Researcher: What is the target, and where does the binder sit?

Modeller: The target is pyridoxal phosphate homeostasis protein. A 94-residue helical minibinder covers a site of loops and neighbouring helices, largely charged and polar, with a small hydrophobic patch. Structures and binding outcomes alike are computed, not measured.

Researcher: The target sequence is: MNLQNNKELVFQSVAQAAEQAQRLKDSVNIIAVTKYVDCETTQELVRTGIQHIGENRVDKFLDKYHALKDENLTWHLIGSLQRRKVKDVINYVDYFHALDSVKLAKEIDKRAEHVIKCFLQVNISKEESKHGFLIEELEVVLPELEKLENVQIVGLMTMAPFEASDEELNQIFEKAHQLQKELKKKQLNNMPFSELSMGMSRDYPEAIAHGSTYVRIGTAFFK

The starting binder, our first running best, is: RTKKEIILKLLKELMKLNEKFKNFLKKNFPEDYEENKKRINEWKRAFEKWRAAVEATPGDVSDEEFERFLEFREGFFDFIDNELDDKELKAFYS

In the first trial, how do the binder mutations p.Phe29Tyr and p.Leu84Gln affect the favourability of binding?

Modeller: It is predicted to fall sharply. Binder Phe29 originally rests against target Arg84, while binder Leu84 grazes target Arg57, Arg84 and Lys85. Both replacements add polarity, but the variant cannot be placed reliably, and neither mutation can be singled out.

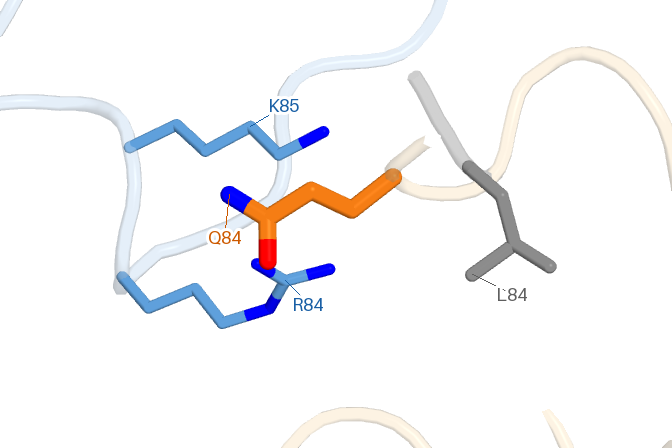
Mutation p.Leu84Gln overlaid on the earlier pose, with the old side chain gray, the new one orange, and target Arg84 and Lys85 blue. Dashes in these pictures mark polar contacts in a single prediction; a bond that most other predictions lack is treated as absent in the text.

Researcher: Does p.Leu84Lys alone reduce affinity?

Modeller: Yes, predicted affinity drops greatly, with no dependable binding pose. The leucine makes only light contact, but its target neighbours are positively charged and may repel a lysine. Leucine might also support the binder's own loop.

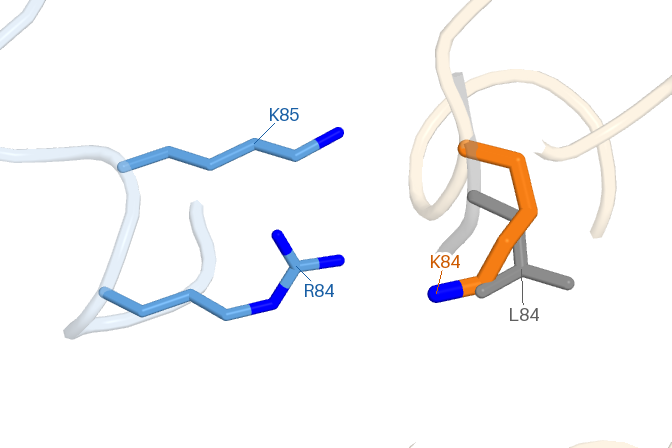
Mutation p.Leu84Lys beside target Arg84 and Lys85.

Researcher: True or false: p.Asp78Tyr boosts affinity.

Modeller: True, predicted affinity rises greatly. Binder Asp78, in helix 3, has no steady partner, whereas tyrosine hydrogen-bonds to target Asn56 and lies against target Met159 and Phe162. Its ring plausibly suits the hydrophobic patch, and its hydroxyl the polar rim. Elsewhere, binder Trp43 gains a hydrogen bond to the backbone of target Ser129, and binder Arg68 meets target Glu163. This becomes the running best.

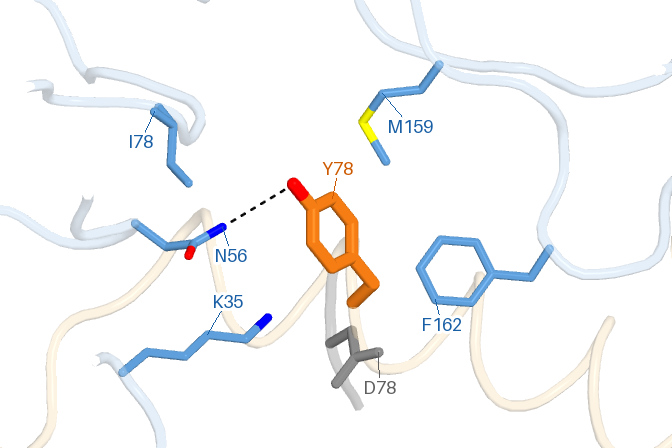
Mutation p.Asp78Tyr with target Asn56, Met159 and Phe162.

Researcher: Is p.Asp32Ser an improvement over that running best?

Modeller: No, it is a large predicted step backward. Binder Asp32 touches target Gln82 and forms a salt bridge with target Arg84. Neutral serine cannot keep that charge pairing, which may explain why the variant has no trustworthy pose.

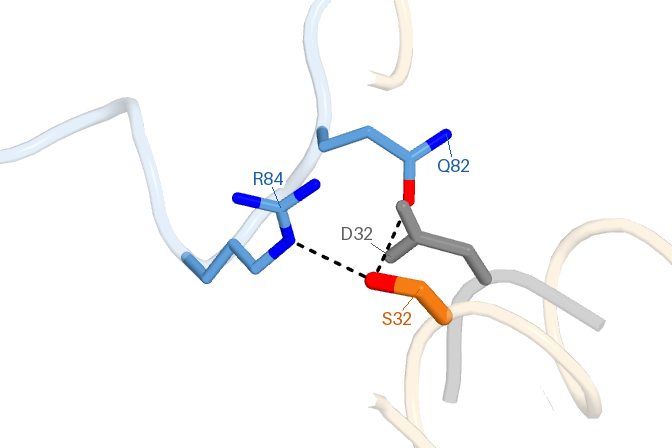
Mutation p.Asp32Ser beside target Gln82 and Arg84.

Researcher: How do p.Glu42Arg and p.Tyr78Val alter recognition of the target?

Modeller: Modelled recognition worsens greatly. Binder Glu42 sits against target Ser129, which arginine only brushes. Valine keeps none of the tyrosine's steady contacts, and binder Trp43 loses its hydrogen bond. Valine is probably too short to reach the patch, though either mutation could contribute.

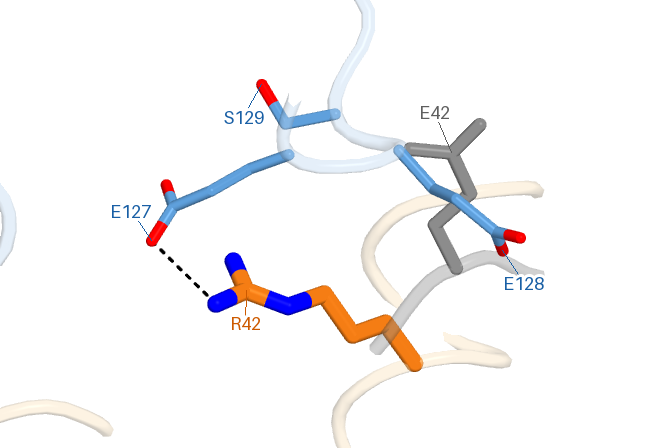
Mutation p.Glu42Arg near target Glu127, Glu128 and Ser129.

Researcher: Does the p.Asp85Thr variant bind more tightly or more loosely than the running best?

Modeller: Much more loosely, by prediction. Threonine still touches target Asp59 and removes a close pairing of negative charges, which looks helpful. Binder Trp43 loses its hydrogen bond, but the local contacts do not explain the drop.

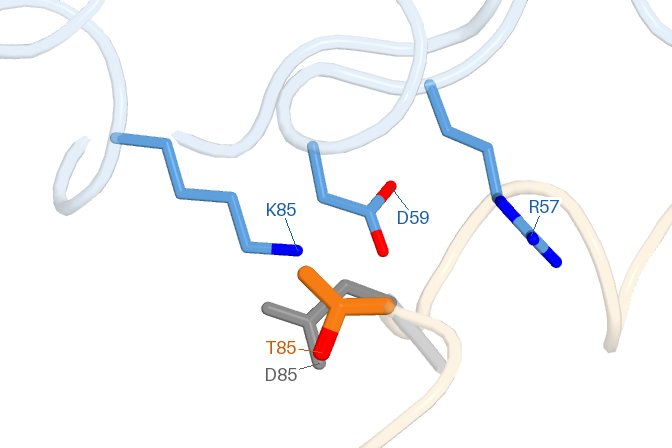
Mutation p.Asp85Thr with target Arg57, Asp59 and Lys85.

Researcher: How is the favourability of binding affected by p.Tyr78Gln with p.Asp86Leu?

Modeller: It is computed to go down steeply. Glutamine hydrogen-bonds to target Lys35 but gives up the tyrosine's contacts. Leucine keeps a backbone hydrogen bond with target Asp59, yet loses the aspartate's salt bridges to target Arg57 and Lys60. A new bridge from binder Arg45 to target Glu128 apparently cannot offset the combined losses.

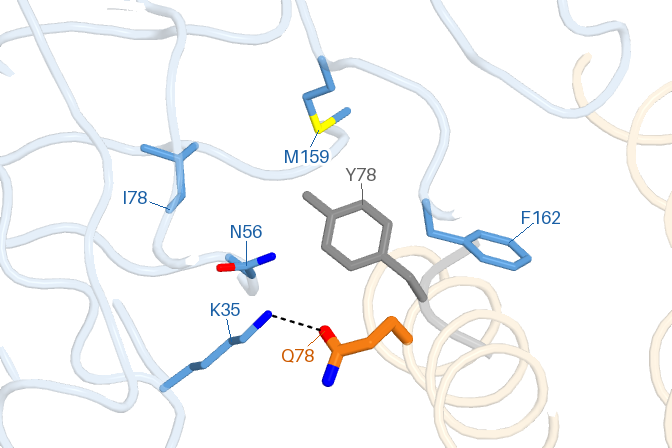
Mutation p.Tyr78Gln among target Lys35, Asn56, Met159 and Phe162.

Researcher: Do p.Phe29Leu and p.Phe79Met reduce affinity?

Modeller: Yes, expected affinity is far lower. Binder Leu29 still leans on target Arg84, while binder Met79 loses the phenylalanine's faint contact with target His131. Binder Asp32 leaves target Gln82, and binder Trp43 loses its hydrogen bond. One or both rings may help hold the binding face in shape.

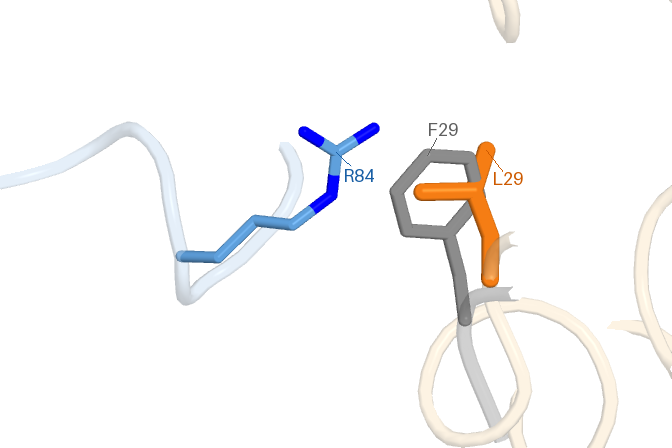
Mutation p.Phe29Leu beside target Arg84.

Researcher: True or false: p.Glu71Leu raises affinity.

Modeller: True, predicted affinity goes up. Both side chains lie against target Phe162 and Glu163, so the difference is probably chemical: leucine suits an aromatic neighbour and brings no negative charge to an acidic one. It joins binder Tyr78 in the running best.

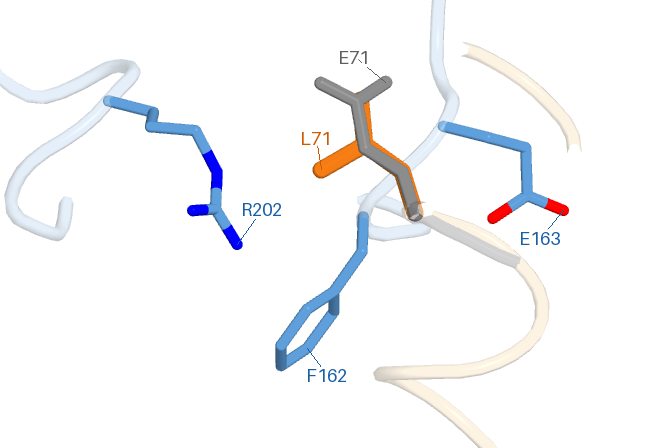
Mutation p.Glu71Leu with target Phe162, Glu163 and Arg202.

Researcher: Is p.Arg39Leu with p.Gly75Asn an improvement?

Modeller: No, it is modelled as a major setback. Leucine retains the arginine's contacts with target Ser129, Lys130 and His131, and asparagine presses on target Phe162, which glycine only skims. However, binder Trp43 loses its hydrogen bond and its contact with target Lys130. Either mutation might shift how that target loop sits.

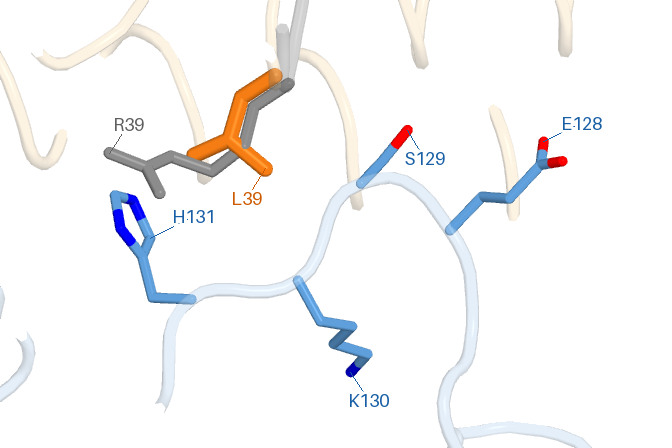
Mutation p.Arg39Leu alongside target Ser129, Lys130 and His131.

Researcher: How do p.Arg39Ser and p.Asp81Val change recognition?

Modeller: Predicted recognition is far worse, and the pose is uncertain. Serine may be too small to cover target Ser129 through His131 as arginine does. Binder Asp81 only grazes target Arg57, but its replacement could matter too.

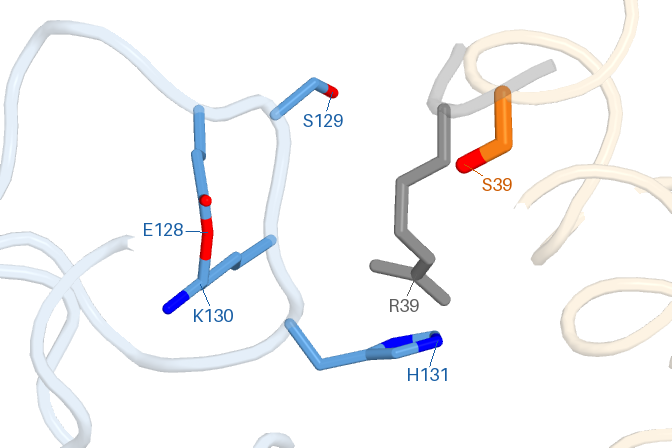
Mutation p.Arg39Ser near target Ser129, Lys130 and His131.

Researcher: Does p.Trp43Ser make binding tighter or looser?

Modeller: Looser, in the prediction. Tryptophan hydrogen-bonds to the backbone of target Ser129 and covers target Ser129 and Lys130; serine scarcely reaches the former. New hydrogen bonds from binder Arg39 to target His131 and binder Glu83 to target Ser80 seem insufficient to replace the large ring.

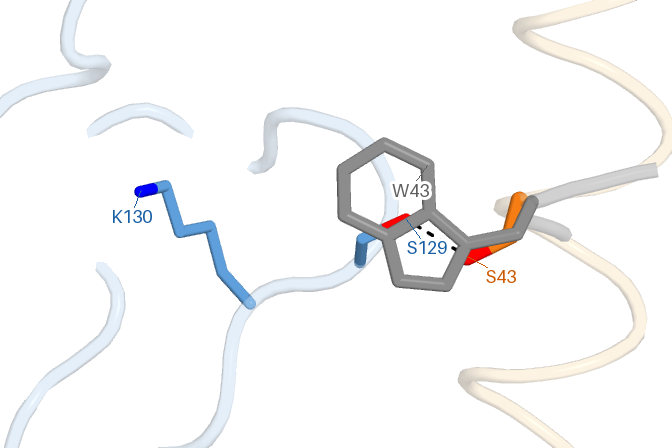
Mutation p.Trp43Ser beside target Ser129 and Lys130.

Researcher: What do p.Phe29Pro and p.Glu35Asp do to the favourability of binding?

Modeller: It is predicted to fall greatly, with no reliable placement. Proline removes the ring lying on target Arg84 and constrains the binder's loop, while aspartate shortens the side chain that bridges to target Arg83. Either could be responsible.

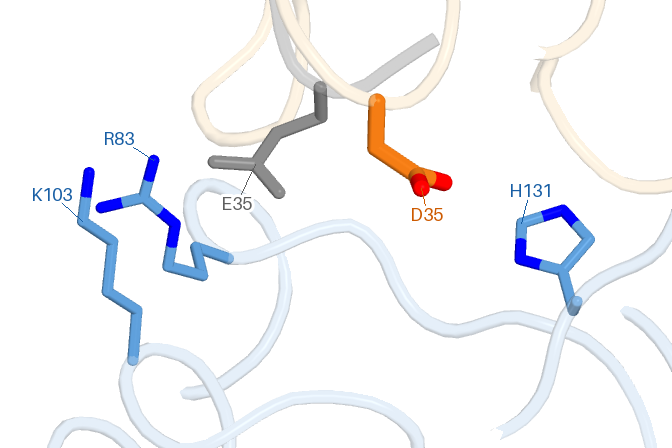
Mutation p.Glu35Asp overlaid on the earlier pose, with target Arg83, Lys103 and His131.

Researcher: Do p.Glu42Gly and p.Glu83Gln reduce affinity?

Modeller: No, they raise predicted affinity. Glycine removes a negative charge close to target Glu128 and leaves little contact there. Glutamine keeps the glutamate's hydrogen bonds to target Gln82 and His131 and adds one to target Ser80, perhaps because an amide can donate as well as accept. Binder Arg45 also gains a salt bridge to target Glu128, and binder Arg39 a hydrogen bond to target His131. The trial cannot separate the mutations, and both enter the running best.

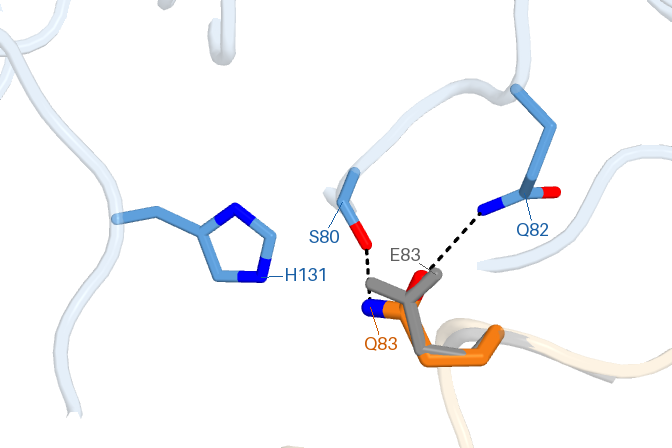
Mutation p.Glu83Gln with target Ser80, Gln82 and His131.

Researcher: True or false: p.Asp86Glu boosts affinity.

Modeller: False; computed affinity stays about level. Glutamate keeps the salt bridge to target Arg57 and the backbone hydrogen bond with target Asp59, but loses the bridge to target Lys60, suggesting that one is dispensable. The running best retains Asp86.

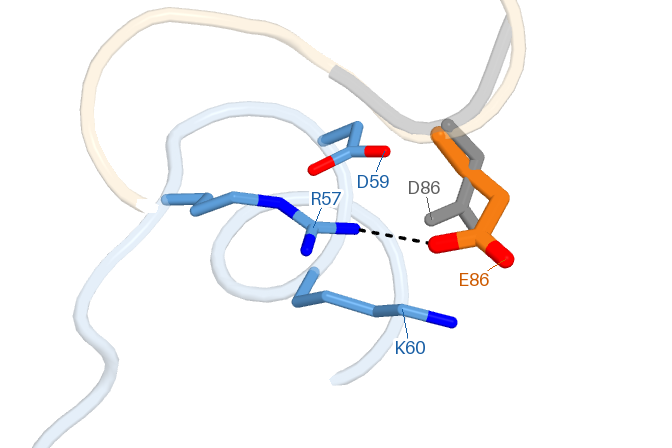
Mutation p.Asp86Glu beside target Arg57, Asp59 and Lys60.

Researcher: Which design ranks highest overall?

Modeller: The one carrying p.Glu42Gly, p.Glu71Leu, p.Asp78Tyr and p.Glu83Gln. It is predicted to bind far better than the start, with a confidently modelled interface.

Its sequence is: RTKKEIILKLLKELMKLNEKFKNFLKKNFPEDYEENKKRINGWKRAFEKWRAAVEATPGDVSDEEFERFLLFREGFFYFIDNQLDDKELKAFYS

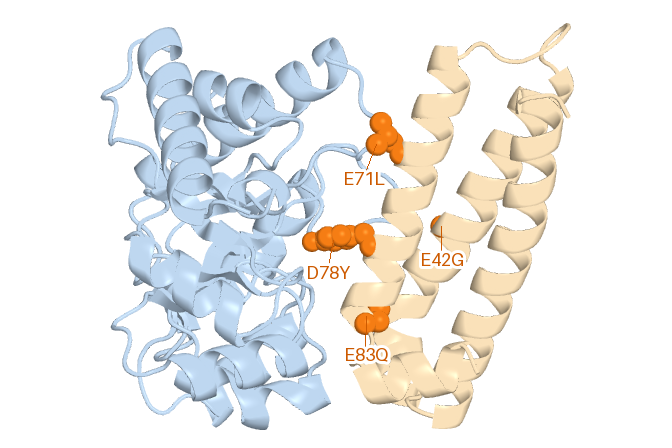
The final complex, with the target pale blue, the binder pale orange, and side chains that differ from the start as orange spheres.

Researcher: What does this target want from a binder?

Modeller: The predictions favour hydrophobic cover around target Met159 and Phe162: an aromatic ring with a polar tip at binder position 78, and leucine at 71. Along target Ser129 to His131, they favour binder Trp43 and probably Arg39. They also prefer glycine at binder position 42 together with a neutral amide at 83 over glutamates at both.

Acidic binder residues meet the target's positive charges: Glu31 and Glu35 pair with target Arg83, binder Asp32 and Glu88 with target Arg84, and either acid at binder position 86 with target Arg57.

The predictions disfavour serine at binder positions 32 and 43, lysine at 84 and threonine at 85. Keeping binder Phe29 also looks prudent, although its replacements all come paired with other mutations.